Changing a minibinder against prophage protein DUF1660

The target is a DUF1660 prophage protein from Flavobacteriaceae, or possibly one domain of it.

Target sequence: MKNLYCRLFNHDFIIKSEITKFVKEYTCLNCGKQLTTSDQGELIPLTDKRRETNEELRKLYIKRRKLKKNAY

Starting binder, 90 residues: SSEIDRVYKEFMKLIKGNPDASKEASRVFRNGLKKFSDEEAKEFAKKLKKGRDELPDDDDALSRFLMIAFIKLHEFHDEAFEILKELLSQ

A model of the two together, with the target as the first chain:
């Protein structure tokens, strides 16, 4: 049913989350389809395994930046 | 071991270099991981911990490093992924 909407009205992707500078998660406002950034820079489906990977990326990216600022 | 060192050095060189080399860095990493045994991938993860510590203070390099390392380790070698995750959480 929701995929039929996007056949008629195209997808309307917005950035739902910015995980790191180069890795983002997207959702379609029309049908809810979710995409993410591959390591090659392409948009690919956001699987459950990749969502898990993205969350660990977010945690470490934030922690690494804090440690670099504080380590000096 | 020698192949692990070669892949690690080439990956780190590309990550620290020109941002345009990110696709090649990903390819070098993937091609190496596909050949590694689970034990070789675990050893590689330990080297990557040292590599993270040696990155310049450059958010772009950090972002490219984490993107490629976590995505590809989790794709090919779940145990090595968990080791790197634990090492980087310390």
């Amino acid at each position: 049913m929701k995929n039929l909407y996007c056949r008629l009205f195209n997808h309307d992707f917005i950035i739902k989350s910015e995980i790191t500078k180069f890795v983002k998660e997207y959702t379609c406002l029309n049908c809810g389809k979710q995409l993410t950034t591959s390591d090659q820079g392409e948009l690919i489906p956001l699987t459950d395994k990749r969502r898990e990977t993205n969350e660990e990326l977010r945690k470490l990216y934030i922690k690494r930046r804090k440690l670099k600022k504080n380590a000096y | 071991s020698s192949e692990i060192d070669r892949v690690y050095k080439e990956f780190m060189k590309l990550i620290k270099g020109n941002p345009d080399a990110s696709k090649e860095a990903s390819r070098v990493f993937r091609n190496g991981l596909k050949k590694f045994s689970d034990e070789e991938a675990k050893e590689f993860a330990k080297k990557l911990k040292k590599g993270r510590d040696e990155l310049p203070d450059d958010d772009d390099a950090l972002s490219r490093f984490l993107m490629i390392a976590f995505i590809k380790l989790h794709e090919f070698h779940d145990e090595a992924f968990e080791i790197l995750k634990e090492l980087l959480s310390q």

The site combines a helical surface on the target, running from K49 to R64, with two patches of loop and strand, one around K21 and F22 and the other around D39 and Q40. All structures and binding outcomes here are computed from models of each complex, and none is measured. Each mutant is made from the working design, the best so far, and compared with it.

1. S26H and D59Y come together. In binder helix 2, S26 hydrogen-bonds to target D39 and Q40, while D59 in helix 4 has no stable partner. Does predicted binding get worse or better? Result: worse, most likely. H26 touches the same residues without the hydrogen bonds. Y59 lies against target R65 and K68 and bonds to the R65 backbone. Losing the serine's bonds may outweigh that gain, but the changes are not tested separately. The starting binder remains the working design.

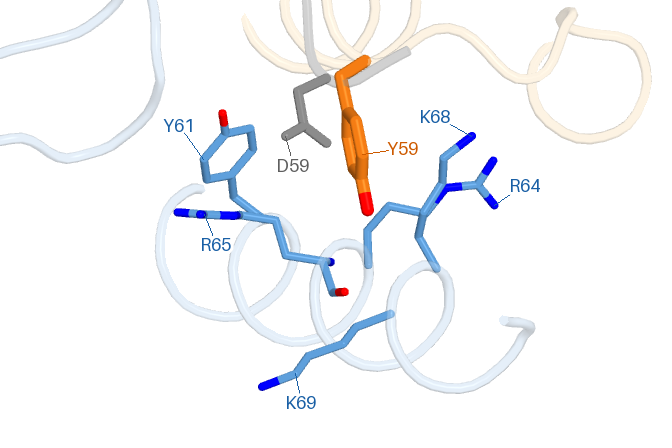
D59Y near target R64, R65 and K68, with the old side chain gray, the new one orange and target residues blue. Dashes in these pictures mark polar contacts in a single prediction; the description keeps to bonds found in a majority of the models.

2. D59E is paired with M67Q, both in binder helix 4. D59 has no lasting contact, and M67 rests on target V23 and D39. Is this mutant predicted to outperform the working design? Result: no, it underperforms in the model and is dropped. E59 reaches target Y61 and forms a salt bridge with R65, while Q67 keeps only V23. A polar amide may suit this partly hydrophobic spot less than methionine does, though either change could be responsible.

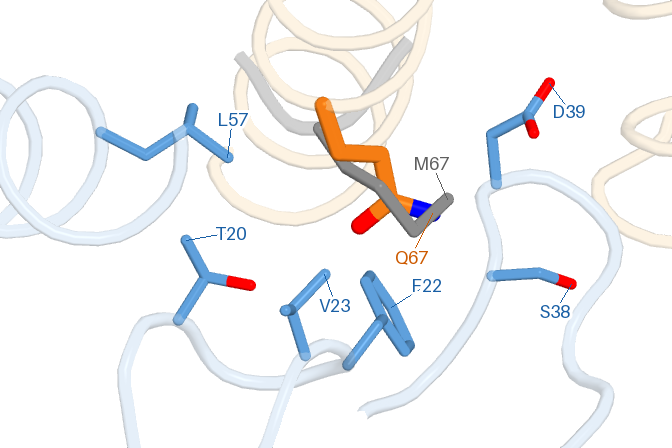
M67Q among target F22, V23, D39 and L57.

3. S89D alters the end of binder helix 5, where serine makes a backbone hydrogen bond to target K63. Does it reduce the predicted hold on the target? Result: no, the modelled hold is about the same, and serine stays. D89 keeps the bond and adds a salt bridge to that lysine. A charge pair so near the chain end may be too exposed to water to add much.

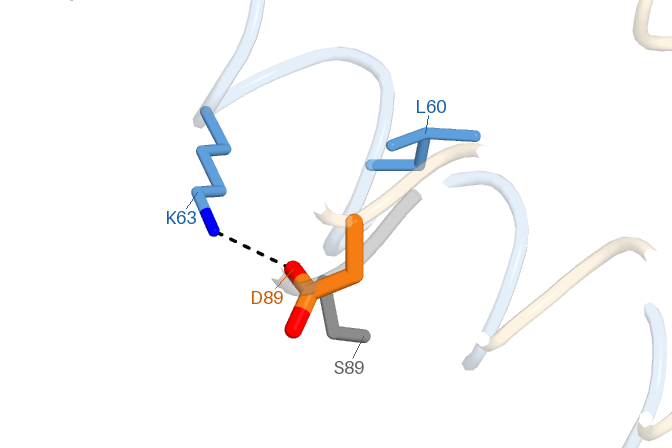
S89D beside target L60 and K63.

4. P19K comes with F70L. P19 in binder helix 2 makes no regular target contact, while F70 in helix 4 covers target E56, L57 and L60. Is binding expected to get worse or better? Result: most likely neither, so both changes are set aside. K19 finds no steady partner either, and L70 touches only target L57. A smaller hydrophobic side chain seems tolerable at 70, at least alongside K19.

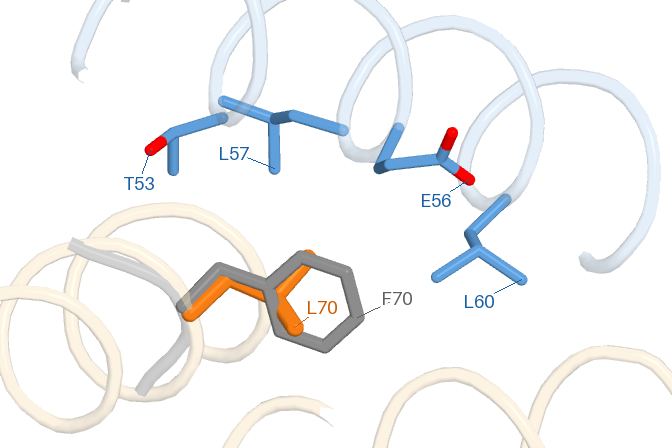
F70L facing target T53, E56, L57 and L60.

5. F81I replaces a ring in binder helix 5 that lies against target E56. Does the mutant outperform the working design in predicted binding? Result: no, it is predicted to underperform by a wide margin, and F81 stays. The model cannot place the binder reliably, so there are no new contacts to read. Shorter, branched isoleucine may fail to fill the ring's space or to support the helix as well.

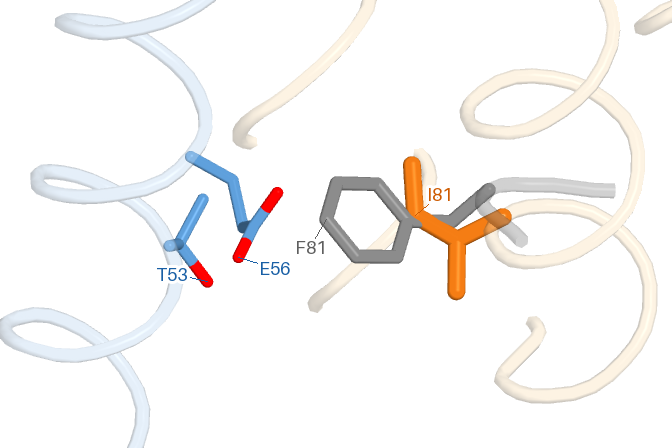
F81I near target T53 and E56.

6. D78Y changes an aspartate in binder helix 5 that forms a salt bridge with target K49. Does it reduce the modelled hold? Result: yes, the predicted hold is greatly reduced, and the change is discarded. No dependable bound arrangement emerges. Tyrosine removes the charge and adds a bulky ring, and this mutant alone cannot separate those effects.

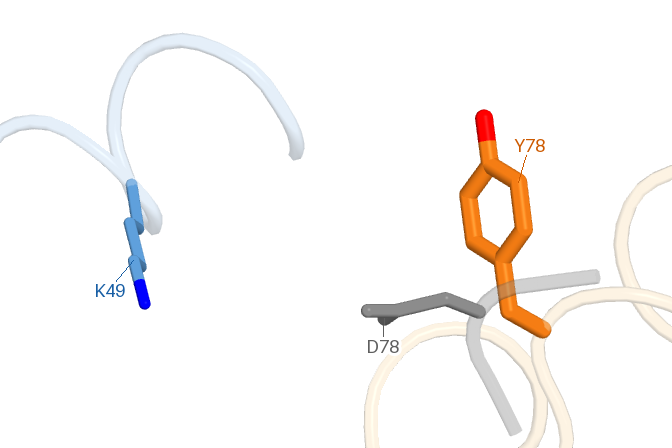
D78Y beside target K49.

7. S89G removes the side chain from the helix 5 serine that has a backbone hydrogen bond to target K63. Does predicted binding get worse or better? Result: most likely neither, and the working design stands. G89 makes the same bond, which suggests that the serine side chain contributes little.

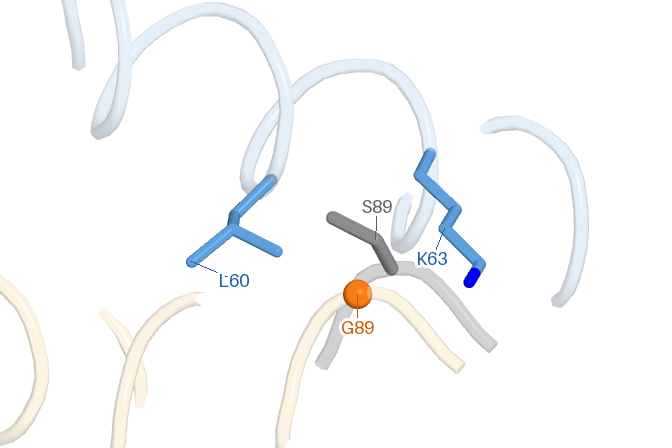
S89G near target L60 and K63.

8. D60I is combined with F81T. In binder helix 4, D60 touches target F22 and forms a salt bridge with K21, while F81 in helix 5 meets target E56. Is the pair expected to outperform the working design? Result: no, it falls far behind in the prediction, and neither change is kept. The binder's placement becomes uncertain. Losing the F81 ring could be enough, as in mutant 5, so the effect of D60I remains unknown.

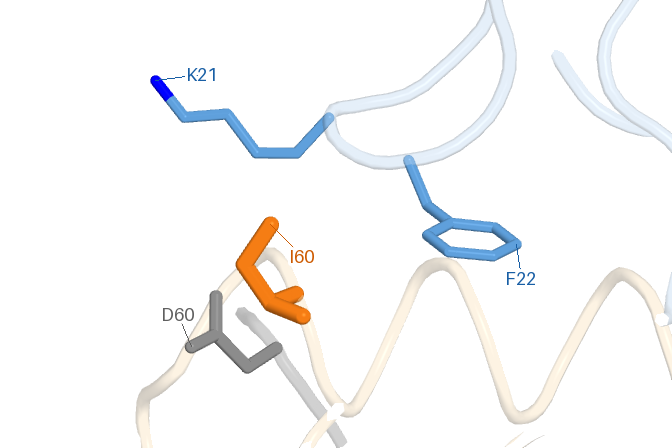
D60I beside target K21 and F22.

9. S63L enlarges a residue in binder helix 4 that touches only target F22. Does it reduce the predicted hold? Result: no, the modelled hold becomes firmer, and this mutant becomes the working design. L63 contacts target K21, F22 and Y61, although binder L62 loses touch with target R64. Leucine probably fills space beside the two aromatic rings that serine leaves empty.

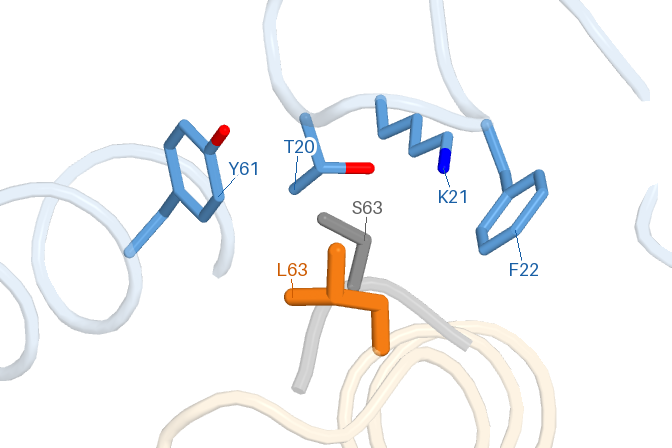
S63L among target T20, K21, F22 and Y61.

10. R27Y changes an arginine in binder helix 2 that only grazes target Q40. Is predicted binding worse or better? Result: most likely neither, so R27 stays. Y27 settles against that glutamine, but a ring on a polar loop residue may bury too little surface to matter.

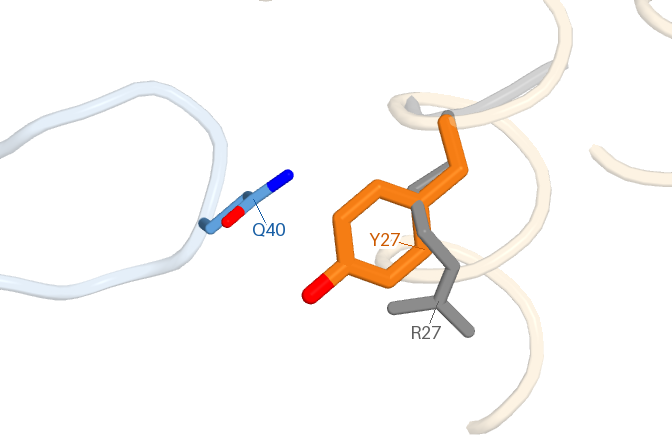
R27Y next to target Q40.

11. L63F puts a ring in binder helix 4 where leucine contacts target K21, F22 and Y61. Is it predicted to outperform the working design? Result: yes, it outperforms in the model and is carried forward. F63 reaches target T20, F22, L60, Y61 and R64. New salt bridges also join binder D57 to target R64, and binder D59 to target R64 and K68. The steps from serine to leucine to phenylalanine suggest a pocket that rewards hydrophobic bulk.

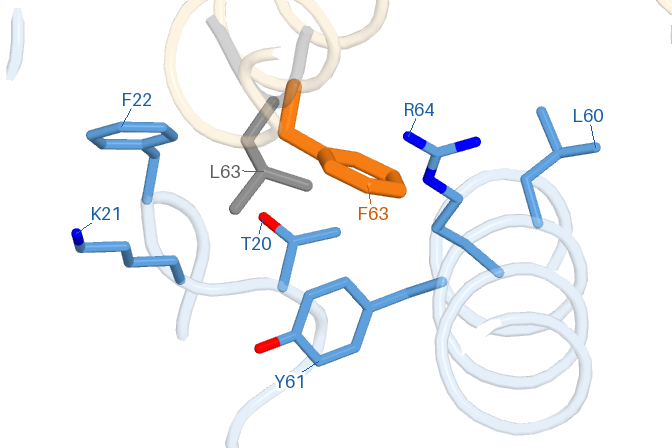
L63F surrounded by target T20, F22, L60, Y61 and R64.

12. D78T puts a small, neutral residue in binder helix 5 in place of the aspartate paired with target K49. Does it reduce the expected hold? Result: no, the predicted hold is essentially unaffected, and D78 stays. T78 hydrogen-bonds to the same lysine. The charge therefore looks dispensable, and tyrosine's bulk is the likelier trouble in mutant 6.

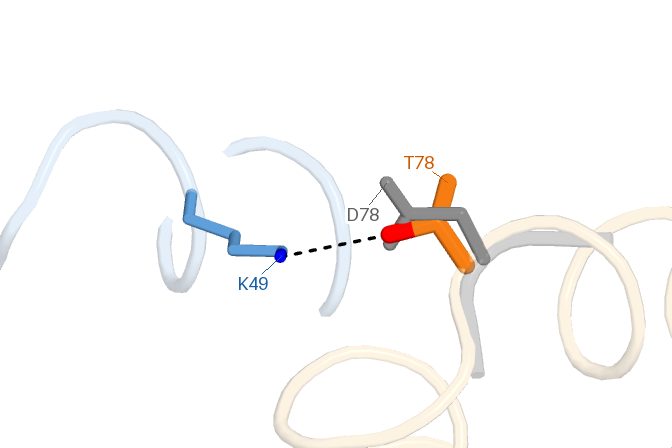
D78T beside target K49.

13. S89H returns to the helix 5 serine and its backbone bond to target K63. Does modelled binding get worse or better? Result: most likely neither, and the change is left out. H89 trades that bond for one to target E56. With aspartate, glycine and histidine all scoring like serine, this position appears permissive.

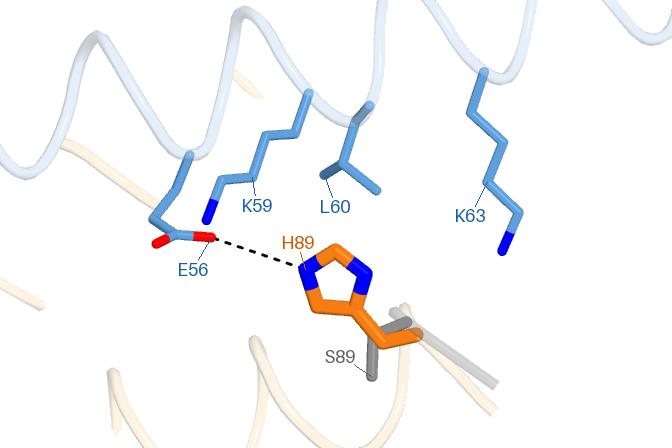
S89H near target E56, K59, L60 and K63.

14. L88F enlarges a leucine in binder helix 5 that leans on target L60. Is it expected to outperform the working design? Result: no, they perform alike in the prediction, and L88 stays. F88 meets the same target leucine. Binder F81 gains contact with target T53, while binder K23 loses a backbone bond to target Q40. The ring apparently finds no further pocket to fill.

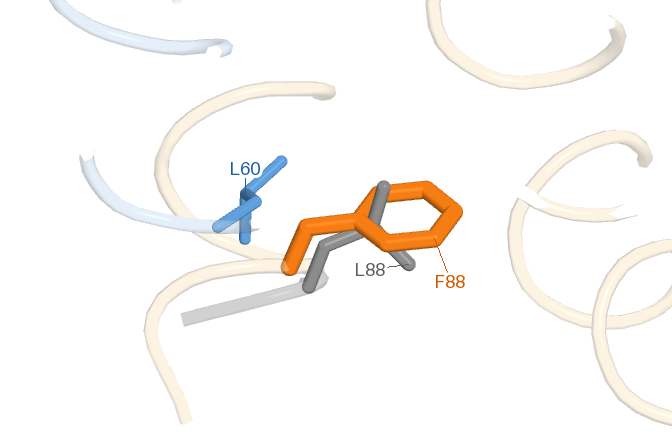
L88F against target L60.

15. P56L arrives with K72L. P56 in binder helix 3 has no consistent target contact, while K72 in helix 4 forms a salt bridge with target D39. Does the pair reduce the predicted hold? Result: no, the modelled hold becomes firmer, and both changes enter the working design. L56 makes a backbone hydrogen bond to target R64, which loses its salt bridge with binder D57. L72 still touches target D39, and binder R30 takes over the salt bridge there, though binder E75 brings a like charge close. Replacing proline may free the backbone to fit better, but neither change can be credited alone.

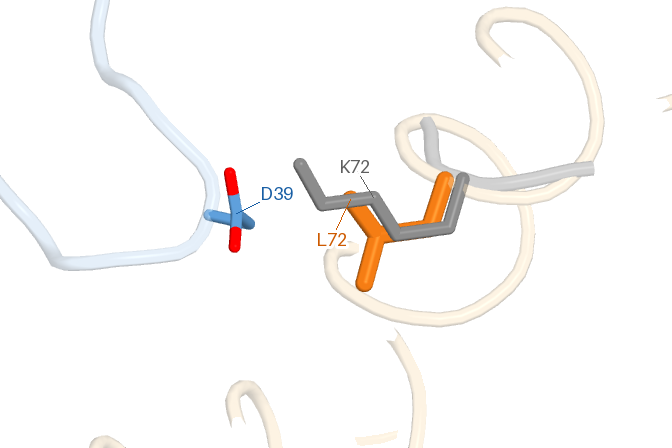
K72L beside target D39.

16. S22Q lengthens a residue in binder helix 2 that has no stable target contact. Does predicted binding get worse or better? Result: much worse, most likely, so S22 stays. The model finds no convincing placement for the binder. The contacts do not explain this, though glutamine might crowd the binder's own helices.

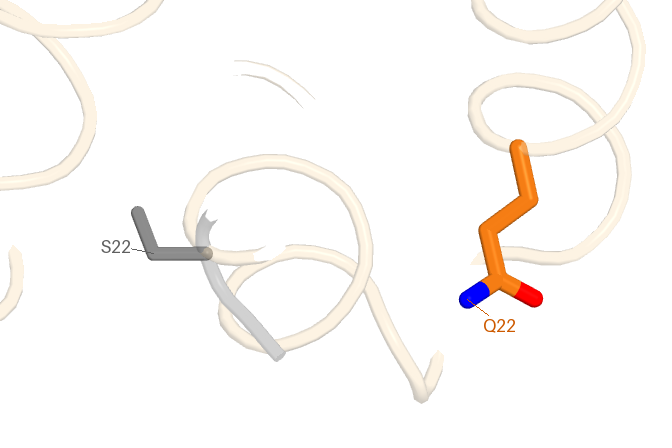
S22Q, with the mutant overlaid on the earlier design's pose and no target residue near enough to be drawn.

The best design is mutant 15, which differs from the start by P56L, S63F and K72L. Its predicted binding is far better than the starting binder's, and its interface is modelled with confidence.

Final sequence: SSEIDRVYKEFMKLIKGNPDASKEASRVFRNGLKKFSDEEAKEFAKKLKKGRDELLDDDDALFRFLMIAFILLHEFHDEAFEILKELLSQ

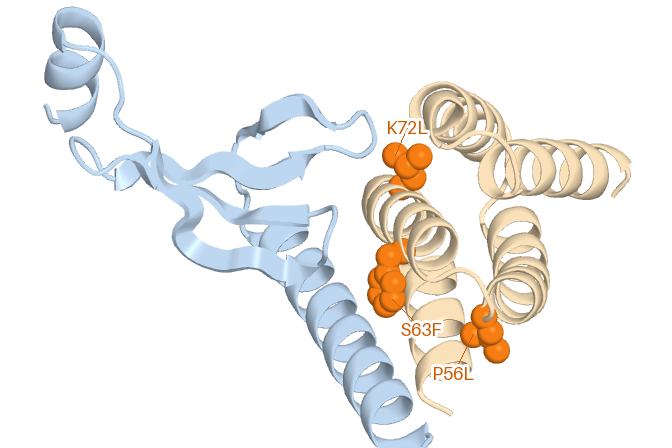
The whole final complex, with the target pale blue, the binder pale orange and the side chains that differ from the start as orange spheres.

The predictions favor a binder whose helix 4 carries most of the interface. The clearest preference is a large hydrophobic residue at binder position 63, with phenylalanine the best tried, between target F22, L60 and Y61. Binder L66, M67, F70 and I71 extend that nonpolar face, and position 70 seems to tolerate leucine. Around it, binder D59 pairs with target R64 and K68, and binder D60 with target K21. Binder S26 and R30 supply polar partners for target D39, and binder H74 bonds to target K49 and T53. The leucines at binder positions 56 and 72 are favored as a pair.

In binder helix 5, the predictions favor keeping phenylalanine at 81 and a small polar residue at 78, facing target K49. They argue against short, branched residues at 81, tyrosine at 78 and glutamine at 22. The changes tried at binder positions 27, 88 and 89 bring little predicted benefit, even when they add a contact.